Nanobody variants against a RusA family endodeoxyribonuclease

The starting design is a 121-residue nanobody that lies across the strands of a RusA family crossover junction endodeoxyribonuclease from Bacillota, touching it with all three CDRs and part of the framework. All structures here are computed, and every binding outcome is a prediction from a modelled interface, not a measurement.

Target sequence: MTSFTVHGEPQGKARPRAVRQSGAMHIYTPQKTKDYEREIAMAYKTQCSGMFSGAVSVTICAYFKIPKSASRKRVLEMIEDEIKPTKKPDADNIAKAVCDALNGIAYKDDSCVVQLNVEKFYAKEPYIRVYISEA

Starting nanobody: QVQLQESGGGLVQAGGSLRLSCAASGRDITINAVGWYRQAPGKERELVATIFRSGRTAYADSVRGRFTIARDNAKNTVYLQMNSLNPEDTAVYYCNALDGEGDVKDGDGYWGQGTQVTVSS

Modelled complex:
Amino acid sequence: MTSFTVHGEPQGKARPRAVRQSGAMHIYTPQKTKDYEREIAMAYKTQCSGMFSGAVSVTICAYFKIPKSASRKRVLEMIEDEIKPTKKPDADNIAKAVCDALNGIAYKDDSCVVQLNVEKFYAKEPYIRVYISEA
Amino acid sequence: QVQLQESGGGLVQAGGSLRLSCAASGRDITINAVGWYRQAPGKERELVATIFRSGRTAYADSVRGRFTIARDNAKNTVYLQMNSLNPEDTAVYYCNALDGEGDVKDGDGYWGQGTQVTVSS
């Protein structure tokens, strides 16, 4: 079992966008999504080694920053998990960003991911932690 | 600042059991996750068990079904119950805690000093 950290506010995979340019439709992935996926890949390469050869289980713990404007009472509720992040990005979009970023890096293809868990929390410092184990 | 103290290591015959403890001391803190790592001589440190903030657990394949991680929040302590031990489980065992209040930028949180587990054949 291995794990790695990606610092910063959790991000999700944005949907591809269609734009009309020179009379033709073009499909593109926003640059912010490409940058985040590159950051995830680099975190794996820096903090982990090797590639899983078989079925894997992936767990993603996403820690959203507690707003500086939150009252002392609200901060305590967030730390105690009485208040959980119900804001964008959605859990499935976070999973998509992580799983896509690790294709050909942690595993040959994200079809190898046979179990996937995503958990969203508030914390004083934002990051995601990704755990990968043989299934 | 947080200090982690492992205990419960020692010498045990193959097939035996040990329970490791990881006690946190210092400030009251939110723990995002606690992991047990082990390092055998000449090998890299490996993550063998984790308990997440949700209370869910995950295990390395090599220990699944033999090791159980559990948390006692009232005592700020995490346990690793190790059953059916074999000589390949011989290592220094470390606990690691990711807190919710600190910067985890270059570290994997806080580390204990480790406890030796030796399994004789």

Numbering runs sequentially along each chain and follows no antibody scheme. In CDR2, F52 rests on target T59, C61 and Y131. Binder R53 forms a salt bridge with target D81 and lies against F121, while binder S54 and R56 reach target E119. In CDR1, N32 hydrogen-bonds to target Y63 and Y127. CDR3 meets the target around H7, K124, Y127 and R129, and the framework reaches target M1, Y131 and E134. Each candidate is made from, and compared with, the incumbent, the best design so far.

A58Y enlarges a CDR2 alanine that sits against target M1. Relative to the incumbent, it is predicted to bind far worse. The variant cannot be placed reliably on the target, so its contacts are unknown; there may simply be no room for a ring here.

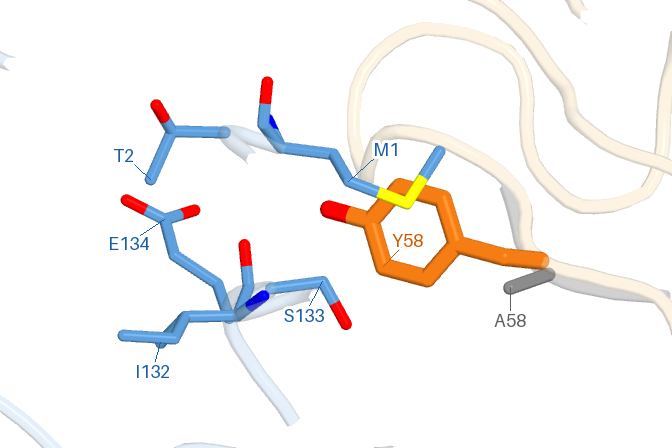
A58Y is laid onto the earlier pose near target M1, S133 and E134, with the old side chain gray, the new one orange and target residues blue. Throughout, dashed lines are the polar contacts of just the one model drawn; the text counts only contacts that most of the models share.

D108P replaces a CDR3 aspartate that has no lasting contact with the target. According to the prediction, it makes the binder better at holding the target, and it becomes the incumbent. The proline lies against target T5 and Y127. The pose shifts, giving framework Y37 a hydrogen bond to target S3 and costing binder N32 its bond to target Y127. The benefit could come from the ring or from removing the aspartate.

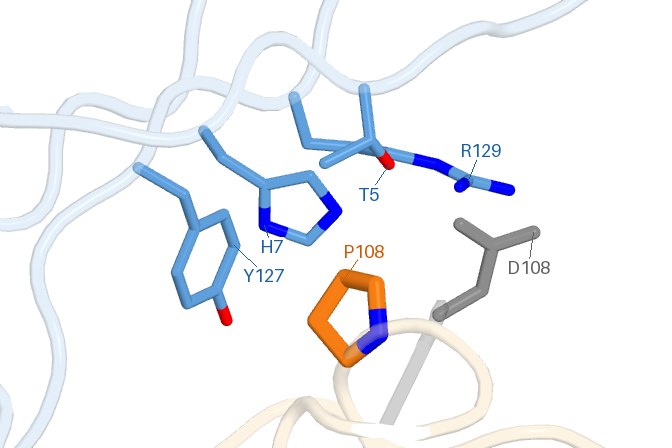
D108P is shown by target T5 and Y127, with the old binder laid onto the new pose.

N32M+R53P changes an asparagine that hydrogen-bonds to target Y63 and touches F121, along with the arginine paired with target D81. The variant is expected to lose a great deal of affinity. The methionine finds no steady partner, and the proline keeps only target F121. Lost polar pairing is a likely cause, though the two effects cannot be separated.

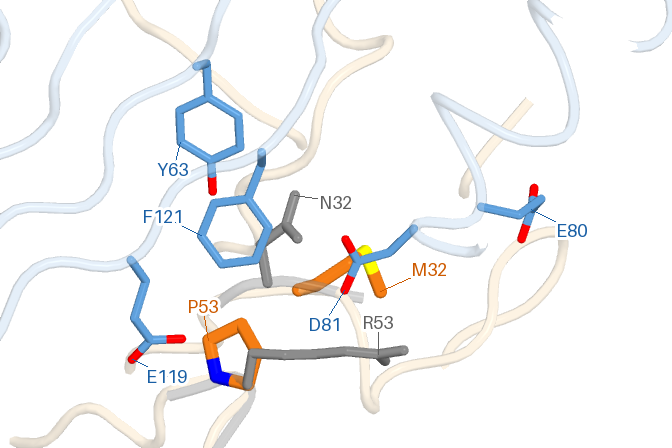
N32M+R53P is shown with target Y63, D81 and F121.

P108S exchanges the proline lying on target T5 and Y127 for a small polar residue. It is predicted to bind about as well as the incumbent, which keeps P108. Serine makes no steady contact, and the contact changes that came with proline reverse. This suggests that the earlier gain owed more to removing aspartate than to the ring's contacts.

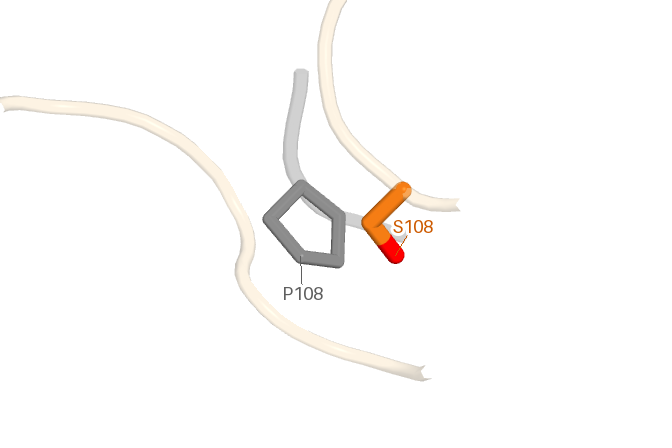
P108S is shown with the old binder laid onto the new pose.

N32L+P108D removes the amide bonded to target Y63 and the proline beside target T5 and Y127. The prediction has this binder holding the target far less well. Neither new residue keeps a contact, and binder R53 loses its salt bridge to target D81. Aspartate has already fared worse at 108, and leucine's inability to form a side-chain hydrogen bond may add to the cost.

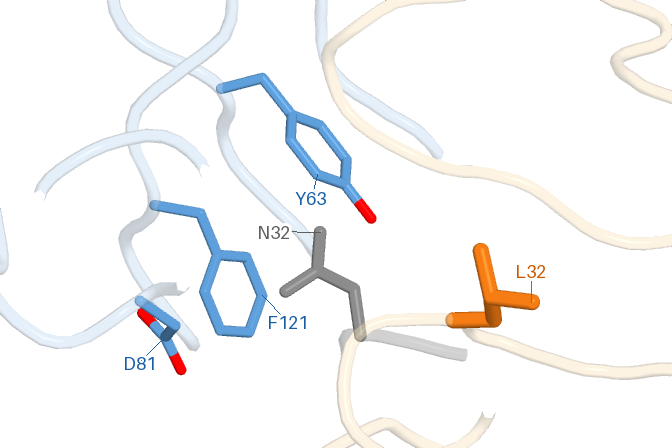
N32L is shown with target Y63, D81 and F121.

R53P+R56N replaces both CDR2 arginines, the first touching target D81 and F121, the second hydrogen-bonded to target T59 and lying along N117. The variant is predicted to lose affinity. The proline retains only target F121, and the shorter asparagine just grazes target N117. One or both positions seem to benefit from a long, polar side chain.

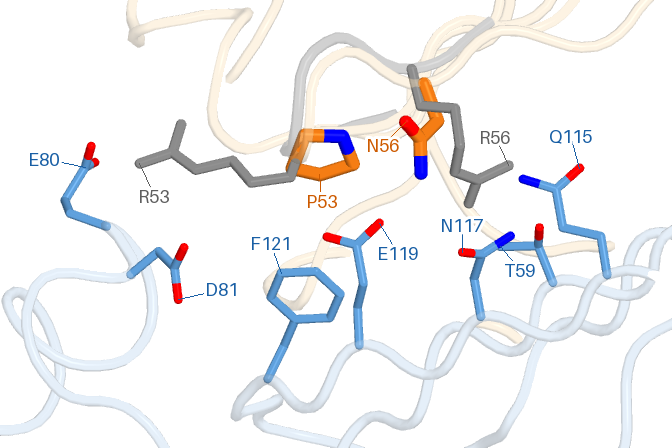
R53P+R56N is shown with target T59, D81, N117 and F121.

R56Y changes only the arginine that meets target T59 and N117. Relative to the incumbent, it is expected to bind less well. Tyrosine stays against target N117 and hydrogen-bonds to Q115, but it gives up T59 and the pose shifts. The new bond apparently does not repay what the flexible arginine supplied.

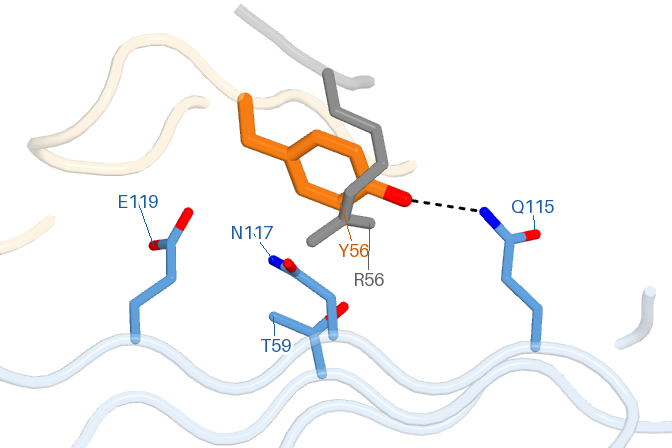
R56Y is shown with target T59, Q115 and N117.

G100P+E101Y alters CDR3, where the glycine shares a backbone hydrogen bond with target K124, and the glutamate forms a salt bridge with that lysine and touches target I79. The pair is predicted to improve the binder's hold and joins D108P in the incumbent. Proline keeps the backbone bond and adds contact with target Y63, I79 and A123, while tyrosine rests on I79. Added nonpolar contact, perhaps with a stiffer loop, seems to outweigh the lost salt bridge, but neither substitution can be credited alone.

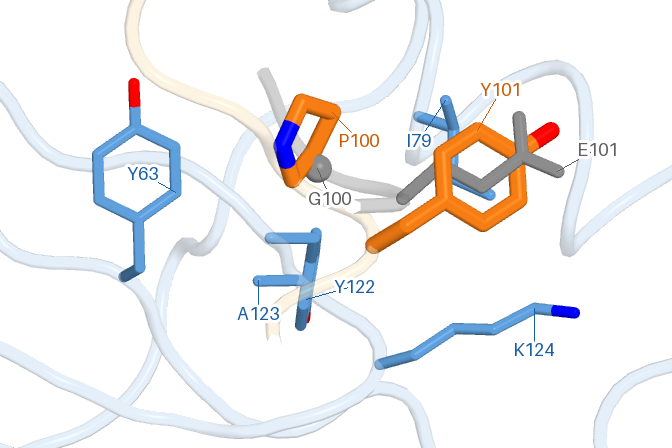
G100P+E101Y is shown with target Y63, I79, A123 and K124.

R53P alone removes an arginine that now pairs with target D81, touches E119 and F121, and bonds to the K120 backbone, though it also lies near the like-charged target K84. A large loss of affinity is expected. Of these partners, proline keeps only F121. The arginine's charge and reach probably matter in this acidic patch, and proline may also constrain the loop unfavorably.

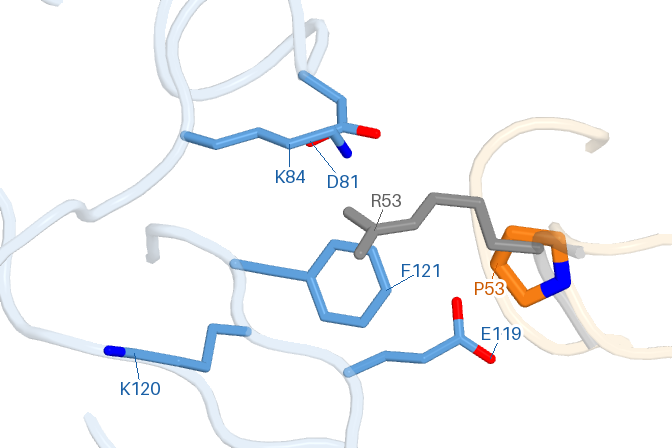
R53P is shown with target D81, K84, E119, K120 and F121.

R27H+F52Q changes a CDR1 arginine salt-bridged to target E80 and the phenylalanine resting on target T59 and Y131. This candidate is predicted to bind far worse than the incumbent. Histidine loses the salt bridge, while glutamine touches target C61 and hydrogen-bonds to Y131. The pose moves, and binder N32 and R56 lose their bonds to target Y63 and T59. Either the lost charge or the lost ring could be responsible.

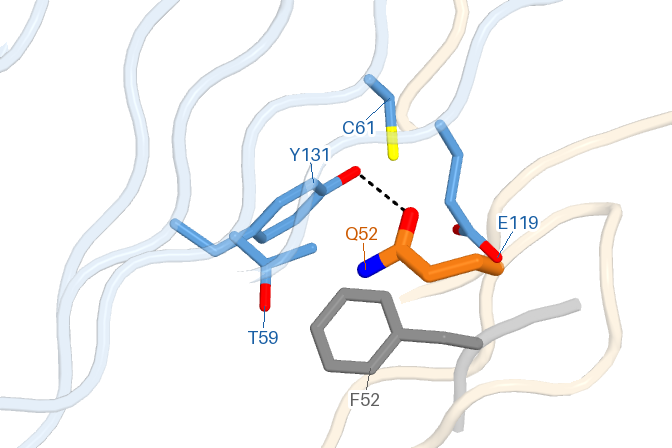
F52Q is shown with target T59, C61 and Y131.

S54V+P108G replaces a serine now only lightly touching target E119 and the proline on target T5 and Y127. According to the prediction, the binder holds the target less well. Valine remains at the edge of target E119, and glycine only brushes target R129. Since serine is tolerated at 108, the missing proline contacts are a weak explanation; glycine's flexibility or the lost hydroxyl at 54 may matter more.

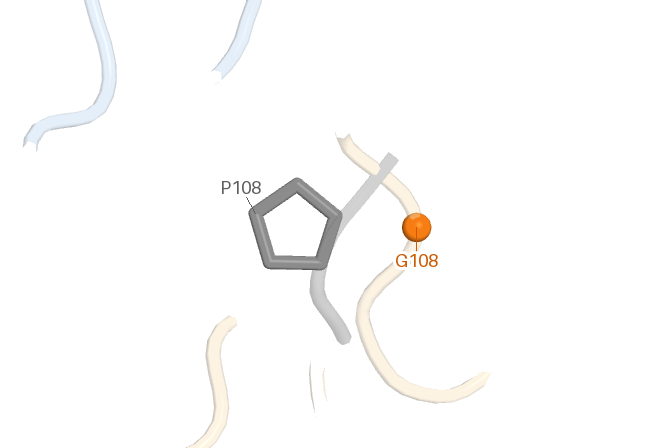
P108G is shown with the old binder laid onto the new pose.

L98F+P100I enlarges two CDR3 residues, the leucine among target C61, Y63 and R129, and the proline against target Y63, I79 and A123. The variant is computed to lose much of its affinity. Isoleucine keeps the proline's contacts, but phenylalanine trades target C61 and Y63 for Y127, and the backbone of binder D99 loses its bond to that tyrosine. A poorly fitting ring is plausible, although losing proline's rigidity could contribute.

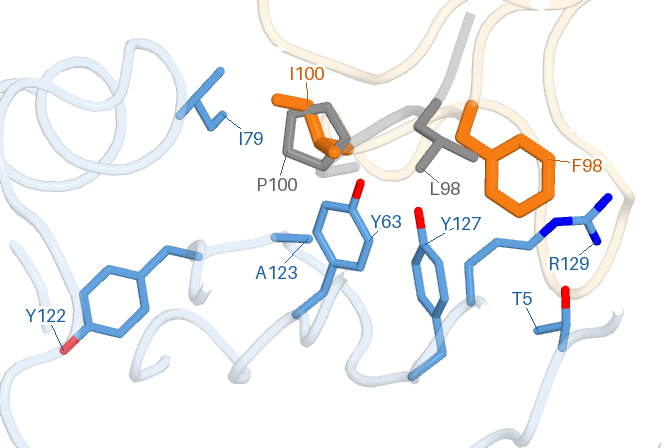
L98F+P100I is shown with target Y63, I79, A123, Y127 and R129.

D103N neutralizes a CDR3 aspartate that hardly reaches target E125. Relative to the incumbent, its modelled binding is far weaker. Asparagine hydrogen-bonds to target Y63 and Y131, but binder Y37 loses its bonds to target S3 and R129, and binder P100 leaves target A123. The change of partners suggests that the loop rearranges at the expense of the surrounding interface.

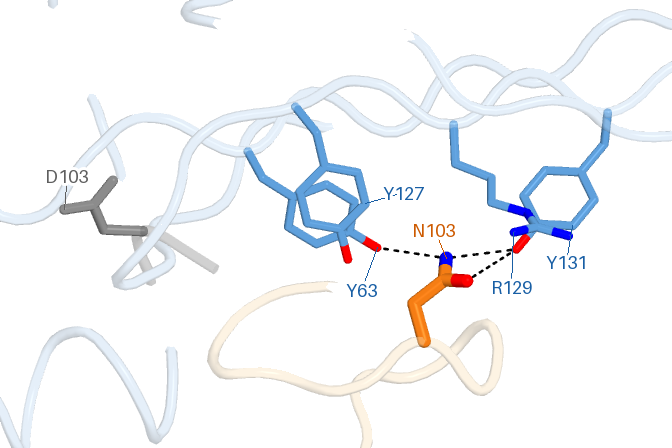
D103N is shown by target Y63, R129 and Y131, with the old binder laid onto the new pose.

N32T+F52L changes the asparagine bonded to target Y63 and the ring over target T59 and Y131. The predicted hold on the target is far weaker. Threonine scarcely reaches target Y63, whereas leucine still covers target T59, C61 and Y131, and binder R56, A58 and D99 each lose a contact. The missing hydrogen bond, the missing flat ring, or both may unsettle the fit.

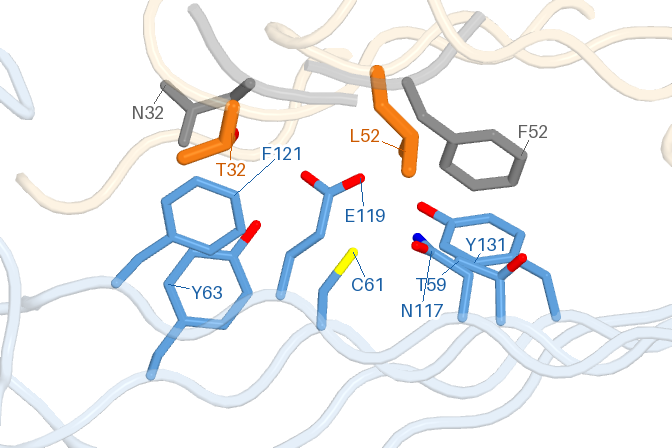
N32T+F52L is shown with target T59, C61, Y63 and Y131.

F52Y adds just a hydroxyl to the ring lying on target T59 and Y131. Affinity is expected to fall sharply. No dependable placement emerges, so contacts cannot explain the result. The site may be too snug for an extra polar group.

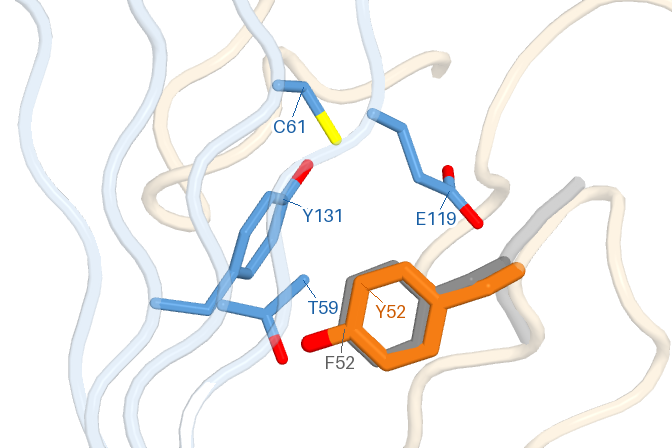
F52Y is laid onto the earlier pose beside target T59, C61, E119 and Y131.

I31R+R53P puts arginine in place of a CDR1 isoleucine touching target E80 and D81, and removes the CDR2 arginine paired with D81. The combination is predicted to bind far worse than the incumbent. The new arginine bonds only to the backbone of target E80, and proline again keeps just target F121. A positive charge nearby apparently cannot stand in for binder R53.

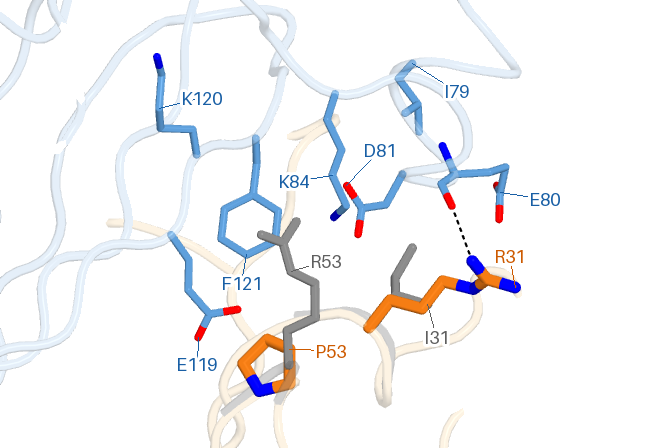
I31R+R53P is shown with target E80, D81, E119 and F121.

R53S+L98I shortens the arginine spanning target D81, E119 and F121, and reshapes the leucine among target C61, Y63 and R129. According to the prediction, the binder becomes much worse at holding the target. Serine hydrogen-bonds to target E119 but cannot form a salt bridge, and isoleucine keeps only target Y63. This fits a need for arginine at 53, though position 98 may share the blame.

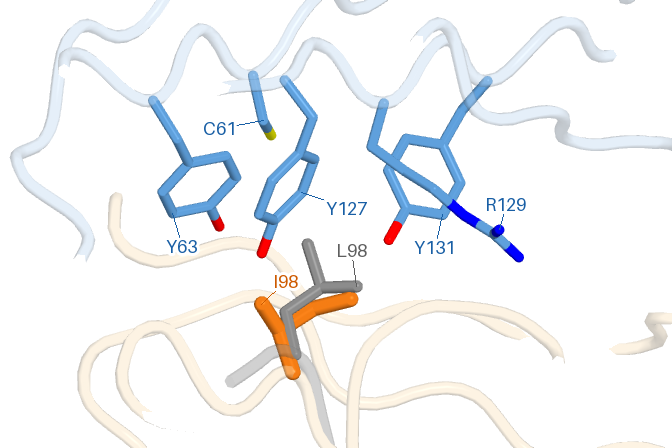
L98I is shown with target C61, Y63 and R129.

Y59S+V104A trims two peripheral residues, a CDR2 tyrosine that grazes target M1 and S133 and a CDR3 valine that grazes target H7. The variant is predicted to gain affinity and becomes the incumbent. Serine keeps the same faint contacts and alanine has no steady ones, so the contacts do not explain the gain.

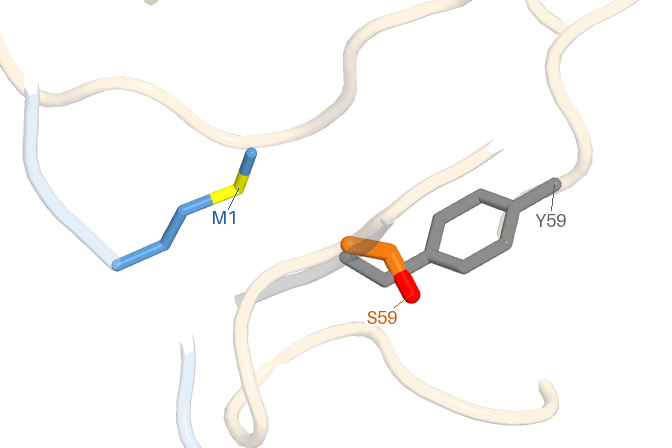
Y59S is shown with target M1.

The best design of the series carries Y59S+G100P+E101Y+V104A+D108P. It is predicted to bind far better than the start, and its interface is modelled with confidence.

Final nanobody: QVQLQESGGGLVQAGGSLRLSCAASGRDITINAVGWYRQAPGKERELVATIFRSGRTASADSVRGRFTIARDNAKNTVYLQMNSLNPEDTAVYYCNALDPYGDAKDGPGYWGQGTQVTVSS

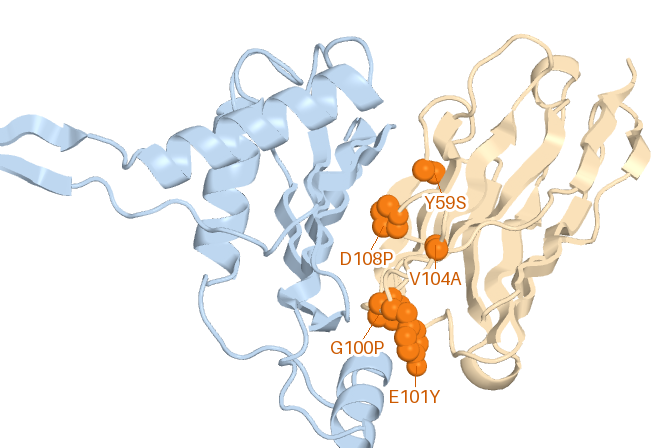
The final complex has the target in pale blue, the binder in pale orange and the side chains that differ from the start as orange spheres.

Against this target, the predictions favor a closely fitted nonpolar center, with binder F52 over target T59, C61 and Y131, and binder L98 among target C61, Y63 and R129. Around it they favor polar side chains of suitable reach: arginine at 53 for target D81, E119 and F121, arginine at 56 for target T59 and N117, and asparagine at 32 for target Y63. The evidence for positions 32 and 98 comes only from combined substitutions.

In CDR3 they favor proline at 100 together with tyrosine at 101, against target I79 and K124, as well as aspartate at 103 and proline or serine at 108. Smaller residues at 59 and 104 are favored as a pair. They count against tyrosine at 52, 56 or 58, proline at 53, asparagine at 103 and aspartate at 108. A new hydrogen bond does little for predicted binding when it comes at the cost of the surrounding fit.